# Mutating a minibinder against L-rhamnose mutarotase

The target was L-rhamnose mutarotase from Gammaproteobacteria, and the starting design was an 89-residue minibinder. Every structure and binding effect described here was computed rather than measured.

Target sequence: MGGFLVRDLLEFIRFIAMKKIAFVMQLKAGFEMEYKKRHDEIWPELVEELKSAGIEDYSIYLHRQTLQLFAVLKRTENHGMDELPQRTAMQKWWAYMADIMDTAADKSPKTTQLQPVFHLD

Starting design: QTLAERMKREVKRAALAAKNEDEMVRNVLRSLERNIDRAERREGPEGEVARELRELARIIREEDRQRQERLARAARAAANGEGPRRAAI

Co-folded model of the target and the binder:
């Protein structure tokens, strides 16, 4: 363990390395309330897997006219997101949600990655 | 302001100037090397500031090595662009 100078600089460096990620998913027509209900009842097991993967401050916003779902989250640099598809809870959630969302071949929601263009602290 | 506070500001500025994490690590290590040299000239090689900055450089290099291993493993396991989809709910 280093002194105060080392700890302060490490904390700062680790903080700015945390990455904010944004992407878009697509909800099927008629399922706005169902999407919210399922997330209000999100499985504690899935929440634990997401947090263990280094995900924080995860928010999803619905654009009602297009049914696009805008997701924003923070991810730690030591994240385990690449391993999430191998987790049973994640696979079950995707299968559960597949009837109301546009999905890829593995039943995960189709996503469009968003490019950051502005940040203000 | 103390020598330590000035050096801390310089390292933080170097970190903030980077556009990605690889550049951040390079900028921080370069700034640390300059400030270690300065601290050694002012207080000798066994001075407290120089020792602390060398320890910080060691930690950052080790964490970067671990990050590079993680990124290499992820690249072998999955195609680029699939990361955000992996957390979609």
């Amino acid at each position: 363990m280093g002194g105060f100078l080392v700890r302060d600089l490490l904390e700062f460096i680790r903080f700015i390395a945390m990455k904010k990620i944004a992407f878009v998913m697509q909800l099927k027509a008629g399922f706005e309330m169902e999407y919210k209900k399922r997330h209000d009842e999100i499985w504690p097991e899935l929440v634990e897997e997401l947090k263990s993967a280094g995900i924080e401050d995860y928010s999803i916003y619905l654009h009602r006219q297009t049914l696009q779902l805008f997701a924003v989250l923070k991810r730690t640099e030591n994240h385990g997101m690449d391993e999430l598809p191998q987790r049973t809870a994640m696979q079950k959630w995707w299968a559960y949600m597949a009837d109301i969302m546009d999905t890829a071949a593995d039943k995960s929601p189709k996503t469009t990655q968003l490019q950051p263009v502005f940040h203000l602290d | 302001q103390t020598l330590a506070e000035r050096m801390k500001r310089e390292v933080k500025r170097a970190a903030l100037a980077a556009k990605n994490e690889d550049e951040m690590v390079r900028n921080v290590l370069r700034s640390l090397e300059r400030n270690i040299d300065r601290a050694e000239r002012r207080e000798g090689p066994e001075g407290e500031v120089a020792r602390e900055l060398r320890e910080l450089a060691r930690i950052i290099r080790e964490e970067d090595r671990q990050r590079q291993e993680r990124l290499a493993r992820a690249a072998r396991a999955a195609a680029n662009g699939e990361g955000p989809r992996r957390a979609a709910i």

The binder's three helices lay against a largely hydrophobic target helix running from Leu5 to Ala17. Its tail, Arg85 to Ile89, reached a separate site lined by target Phe23, Tyr58, Trp93 and Trp94. Each variant was compared with the parent sequence, meaning the best design up to that point.

## 1. Binder position 53

The variant with lysine in place of Leu53 showed greatly reduced predicted binding. Leucine had rested against target Leu5, and the variant could not be placed reliably, perhaps because a charge suited this nonpolar contact poorly.

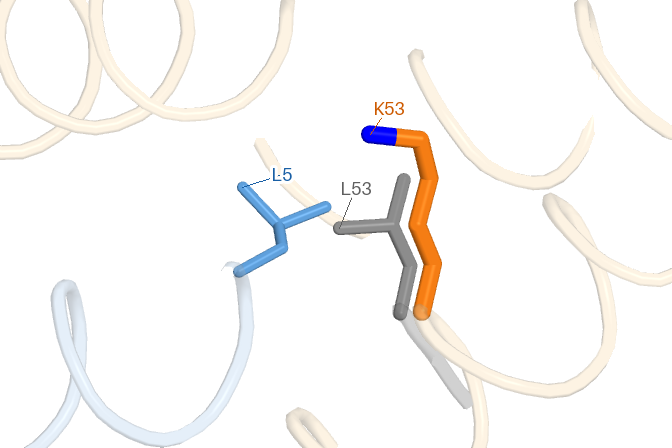
Lysine (orange) in place of Leu53 (gray), overlaid on the earlier pose beside target Leu5 (blue). These views use one predicted model apiece and draw its polar contacts as dashes; the description keeps to bonds found in a majority of the models.

## 2. Binder positions 4 and 56

Histidine in place of Ala4, with glutamate in place of Leu56, seemed unfavorable to predicted binding. No dependable pose emerged. Ala4 had only grazed target Leu5, whereas Leu56 had nestled among target Val6, Leu9 and Leu10. Burying a carboxylate there was the likelier problem, though neither mutation was tested alone.

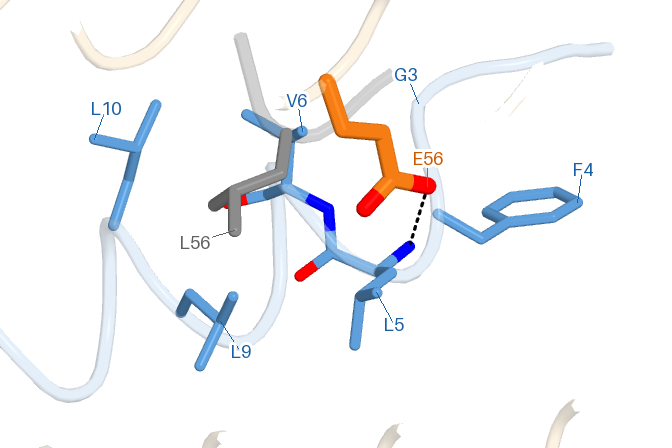
Glutamate in place of Leu56, near target Val6, Leu9 and Leu10.

## 3. Binder positions 11 and 88

Modeling suggested that, with glycine in place of Val11 and glutamine in place of Ala88, the binder lost much affinity. Its placement became uncertain. Glycine removed a side chain that had covered target Leu9, while glutamine may have crowded alanine's niche among target Phe23, Met25 and Pro109.

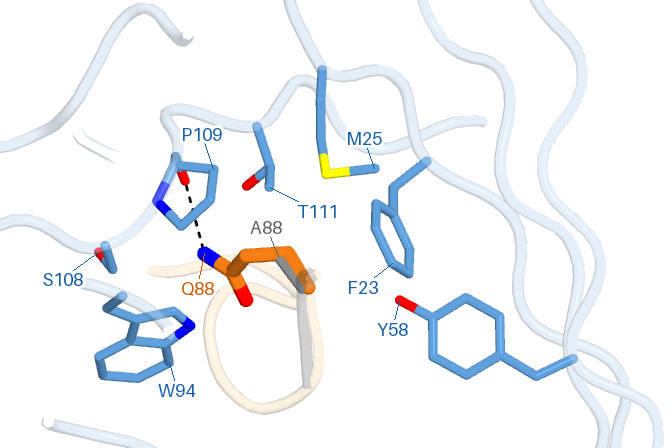
Glutamine in place of Ala88, near target Phe23, Met25 and Pro109.

## 4. Binder positions 52 and 63

With arginine in place of Glu52 and methionine in place of Glu63, predicted affinity fell sharply. Glu52 had hydrogen-bonded to the backbone of target Leu5, near a helix start, where negative charge is generally welcome. Glu63 had formed a salt bridge with target Arg14. The variant had no trustworthy pose, and either loss could have contributed.

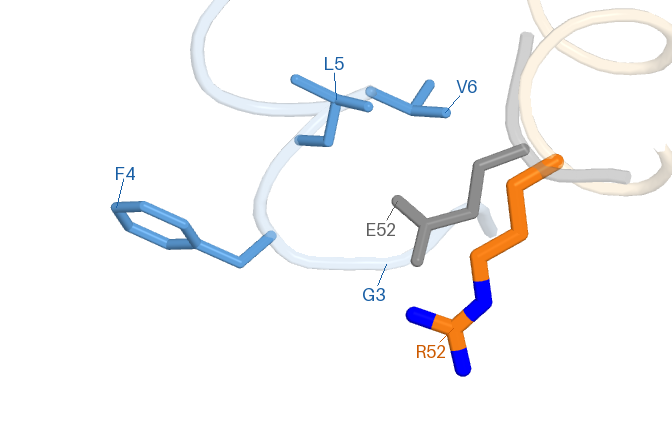
Arginine in place of Glu52, overlaid on the earlier pose near target Gly3 through Val6.

## 5. Binder position 59

Phenylalanine in place of Ile59 was neutral for predicted affinity. The ring kept isoleucine's contact with target Leu10 and also reached Met1 and Val6, while binder Arg73 gained a salt bridge to target Asp82. These additions brought no evident benefit.

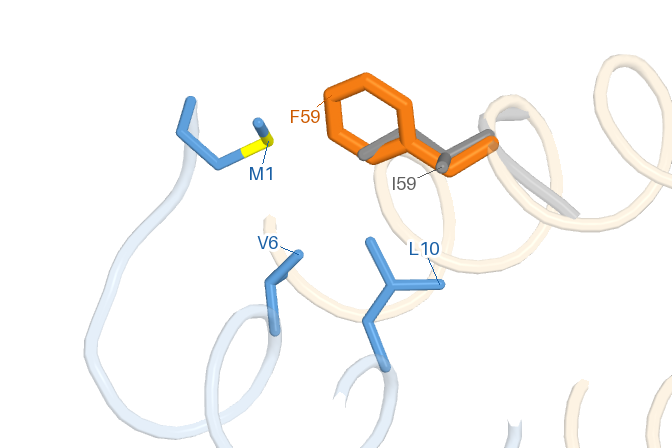
Phenylalanine in place of Ile59, with the old binder overlaid on the new pose, near target Met1, Val6 and Leu10.

## 6. Binder position 8

Once tryptophan was introduced in place of Lys8, the modeled interaction remained about as strong. Tryptophan covered the same target Leu5, Asp8 and Leu9, exchanging the Asp8 salt bridge for a hydrogen bond. Binder Lys12 also lost its bridge to Asp8, suggesting that these charge pairs mattered little.

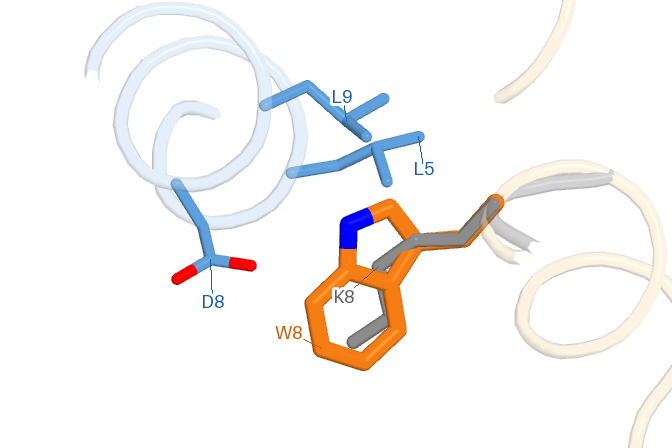
Tryptophan in place of Lys8, with the old binder overlaid on the new pose, near target Leu5, Asp8 and Leu9.

## 7. Binder positions 63 and 70

The variant with asparagine in place of Glu63 and glutamate in place of Arg70 showed essentially unchanged predicted binding. Salt bridges to target Arg14 and Glu77 vanished, and Glu70 sat near the like-charged target Asp82. Neither bridge appeared essential, possibly because water competes well for surface charges.

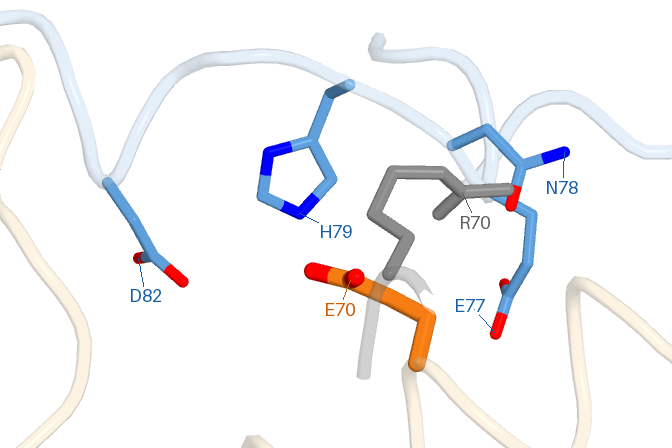
Glutamate in place of Arg70, near target Glu77, Asn78 and Asp82.

## 8. Binder position 86

Leucine in place of Arg86 seemed highly favorable to predicted binding. Arginine had leaned on target Pro85, whereas leucine met target Phe23 and Gln113. Binder Arg85 took over the Pro85 contact, and Ala88 left Phe23. Covering that aromatic ring with a hydrophobic side chain plausibly explained the gain. This variant became the parent sequence.

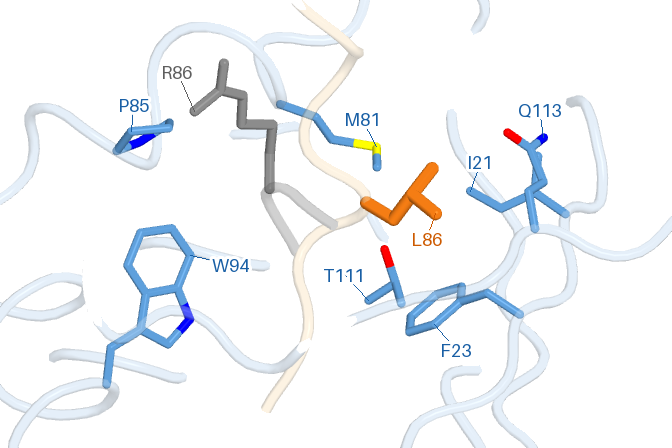
Leucine in place of Arg86, near target Phe23, Pro85 and Gln113.

## 9. Binder position 70

Modeling suggested that, with threonine in place of Arg70, the binder retained its affinity. Arginine had paired with target Glu77 but also lain near the positive target Arg75. Threonine merely brushed this loop, again suggesting that the salt bridge was dispensable.

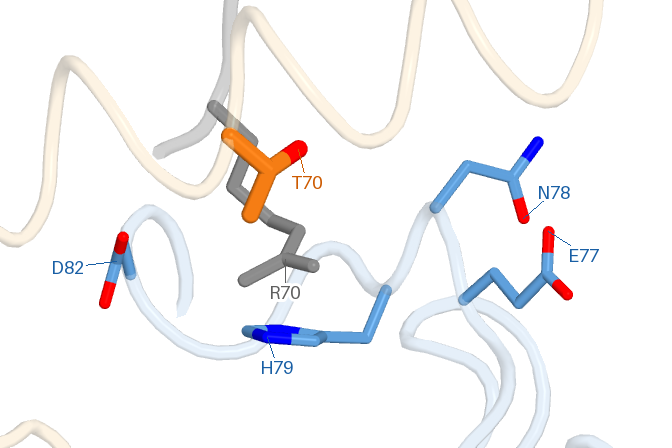
Threonine in place of Arg70, near target Glu77, Asn78 and His79.

## 10. Binder position 88

With threonine in place of Ala88, predicted affinity fell. Threonine added a contact with target Phe23 and another hydrogen bond to target Trp94, but its neighbors lost ties: Arg85 to target Asp106, Leu86 to target Gln113, and Ile89 to target Tyr58. The larger side chain may have unsettled the tail.

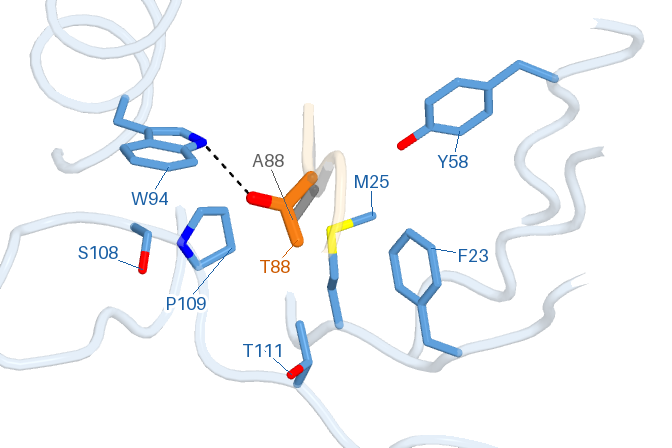
Threonine in place of Ala88, near target Phe23, Met25 and Trp94.

## 11. Binder position 28

Lysine in place of Val28 greatly reduced predicted affinity. Valine had sat against target Ile13, and the variant found no convincing pose. As at position 53, the hydrophobic target helix probably could not accommodate the charge.

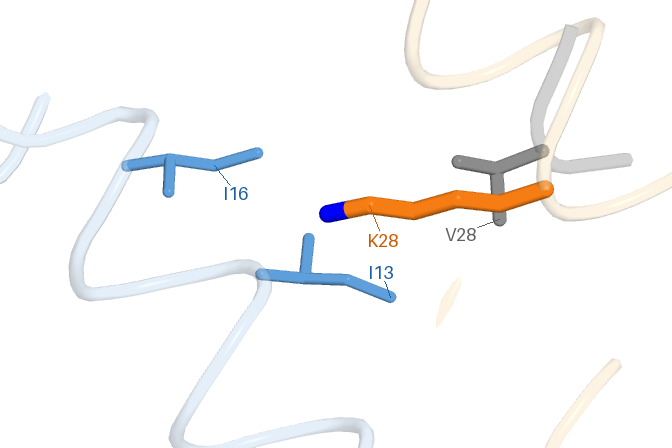
Lysine in place of Val28, overlaid on the earlier pose near target Ile13 and Ile16.

## 12. Binder position 63

Once lysine was introduced in place of Glu63, the modeled interaction weakened. The salt bridge to target Arg14 gave way to faint contacts with target Leu10 and Asn78. Since variant 7 had tolerated losing that bridge, placing positive charge near Arg14 may have been the real cost.

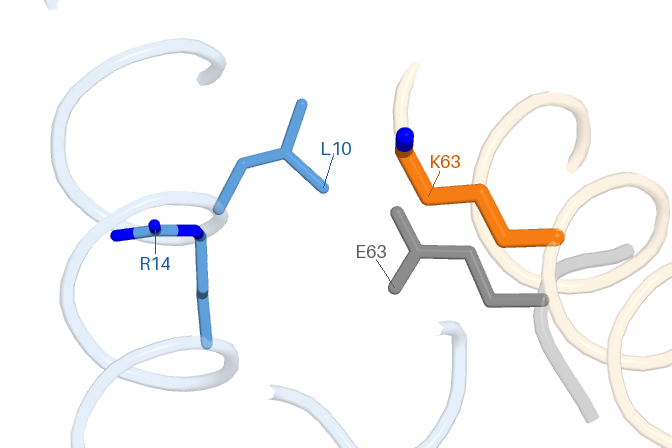
Lysine in place of Glu63, near target Leu10 and Arg14.

## 13. Binder position 86

The variant with tyrosine in place of Leu86 showed little change in predicted binding. Tyrosine kept target Phe23 and Gln113, hydrogen-bonded to the latter, and also touched Ile21 and Thr111. Leucine apparently already supplied the useful coverage.

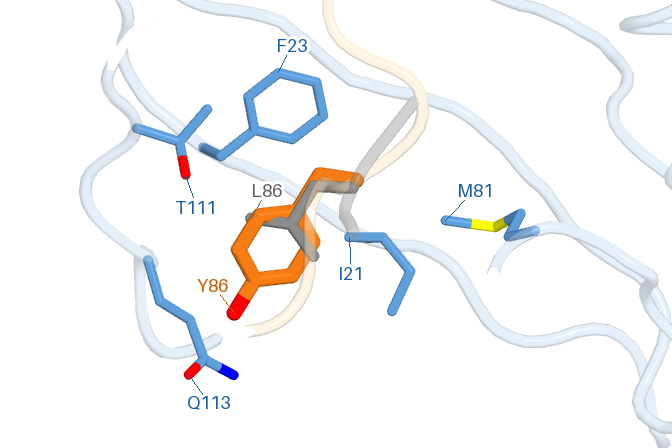
Tyrosine in place of Leu86, near target Ile21, Phe23 and Gln113.

## 14. Binder positions 49 and 87

Isoleucine in place of Val49, with proline in place of Ala87, seemed favorable to predicted binding. Position 49 still only skimmed target Leu5. Proline kept alanine's backbone hydrogen bond to target Tyr58 and nestled among Phe23, Ile55, Tyr58, Leu73 and Met81, although binder Ile89 lost its own Tyr58 bond. Filling this hydrophobic pocket was a plausible cause, but proline was not tested alone. Both mutations entered the parent sequence.

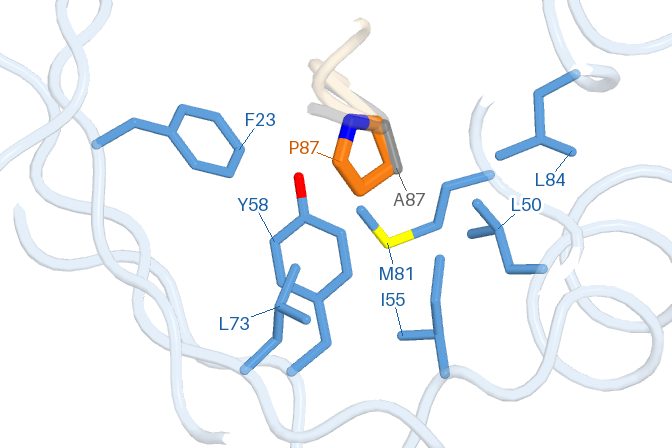
Proline in place of Ala87, near target Phe23, Ile55, Tyr58, Leu73 and Met81.

## 15. Binder position 88

Modeling suggested that, with glutamate in place of Ala88, the binder lost affinity. Glutamate kept alanine's contacts and reached target Thr111 but found no charged partner, while binder Leu86 lost target Gln113. Like threonine, it may have been too large or polar for this niche.

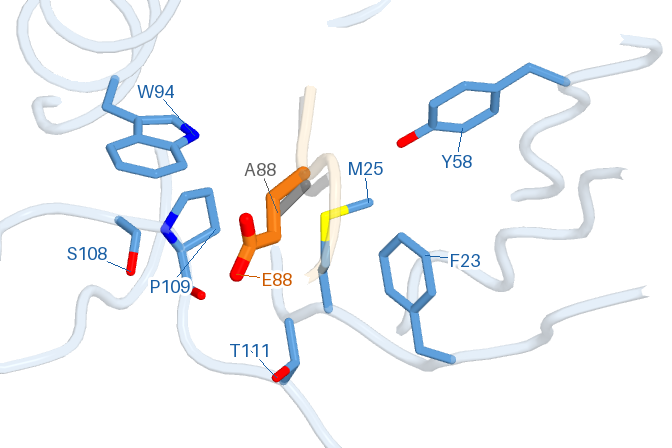
Glutamate in place of Ala88, near target Met25, Pro109 and Thr111.

## 16. Binder positions 5 and 15

With glutamine in place of Glu5 and isoleucine in place of Ala15, predicted affinity stayed about level. Position 5 made no lasting contact either way. Alanine had scarcely reached the target, whereas isoleucine met target Ile13, Ile16 and Ala17. However, binder Lys8 and Val11 shifted along the target helix, apparently trading one set of contacts for another.

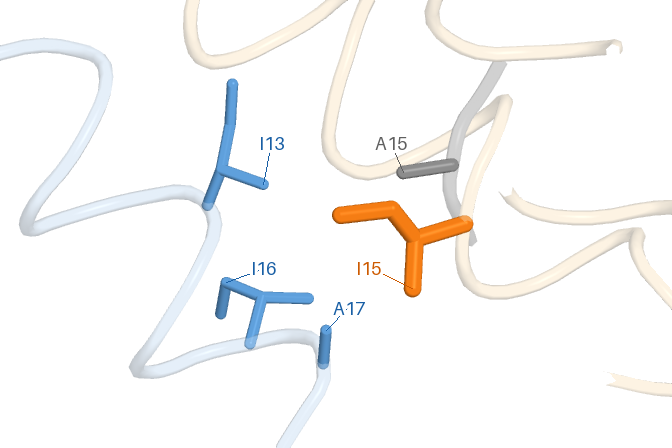
Isoleucine in place of Ala15, with the old binder overlaid on the new pose, near target Ile13, Ile16 and Ala17.

## 17. Binder position 86

Tryptophan in place of Leu86 was neutral for predicted affinity. It added target Ile21 to leucine's contacts, while binder Pro87 lost its packing against target Tyr58. As with tyrosine, extra bulk offered no apparent advantage.

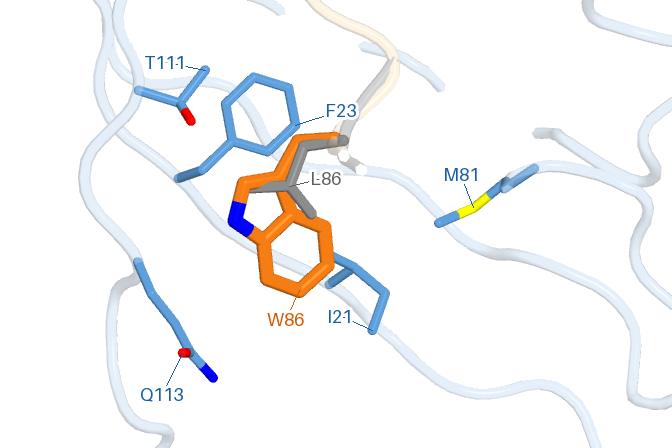
Tryptophan in place of Leu86, near target Ile21, Phe23 and Thr111.

## 18. Binder position 7

Once valine was introduced in place of Met7, the modeled interaction strengthened. Methionine had made no stable contact, valine only grazed target Leu5 and Leu9, and binder Lys8 lost its salt bridge to target Asp8. The contacts did not explain the gain. Val7 joined the parent sequence.

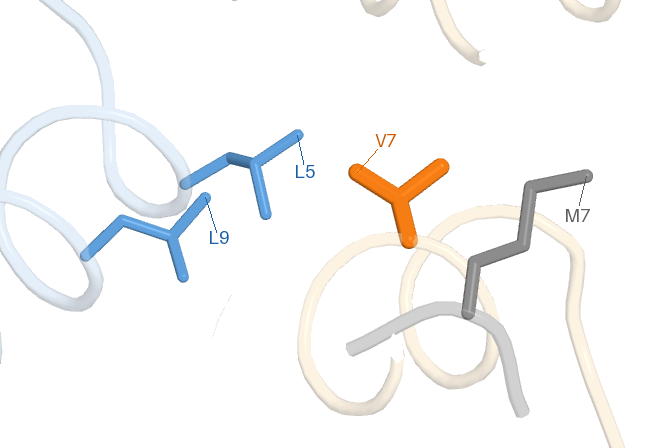
Valine in place of Met7, near target Leu5 and Leu9.

## 19. Binder positions 63 and 87

The variant with leucine in place of Glu63 and lysine in place of Pro87 showed greatly reduced predicted binding. Leucine gave up the salt bridge to target Arg14. Lysine paired with target Asp106 but abandoned proline's pocket and the Tyr58 hydrogen bond. The vacated pocket probably mattered more, though the pair did not isolate it.

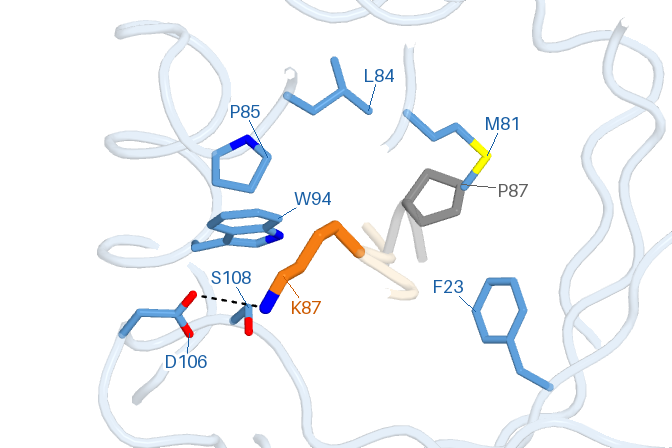
Lysine in place of Pro87, near target Pro85, Trp94 and Asp106.

## What this target wants from a binder

Variant 18 was the best overall, carrying Val7, Ile49, Leu86 and Pro87. Its interface was modeled with confidence, and its predicted binding far exceeded that of the starting design.

Final design: QTLAERVKREVKRAALAAKNEDEMVRNVLRSLERNIDRAERREGPEGEIARELRELARIIREEDRQRQERLARAARAAANGEGPRLPAI

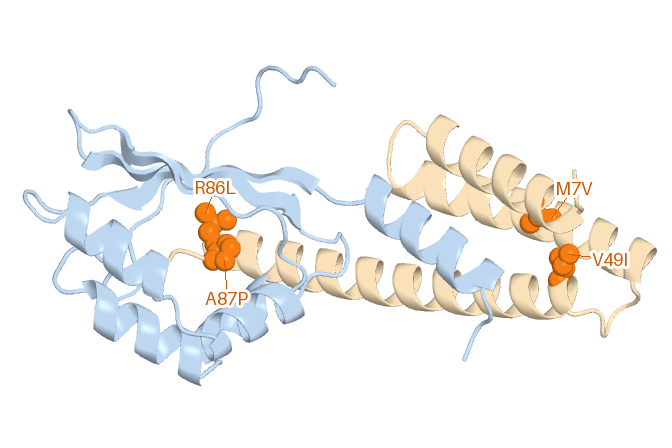
The final complex, with the target pale blue, the binder pale orange and the mutated side chains as orange spheres.

Along the target's hydrophobic helix, the predictions favored nonpolar side chains at binder positions 28, 53 and probably 56, and disfavored charges there. Valine outperformed methionine at position 7, for unclear reasons. Glu52 seemed worth keeping for its backbone hydrogen bonds, although it was never changed alone.

In the tail, the predictions favored a hydrophobic residue at 86 against target Phe23, with leucine sufficient, probably proline in the pocket at 87, and a small alanine at 88 rather than threonine or glutamate. Ile89 lay among target His39, Tyr58 and Trp93 but was never varied.

Salt bridges from binder positions 8 and 70 appeared dispensable, while positive charge at 63, near target Arg14, was best avoided. Larger side chains often added contacts without improving predicted binding, so the models favored a close hydrophobic fit over added bulk.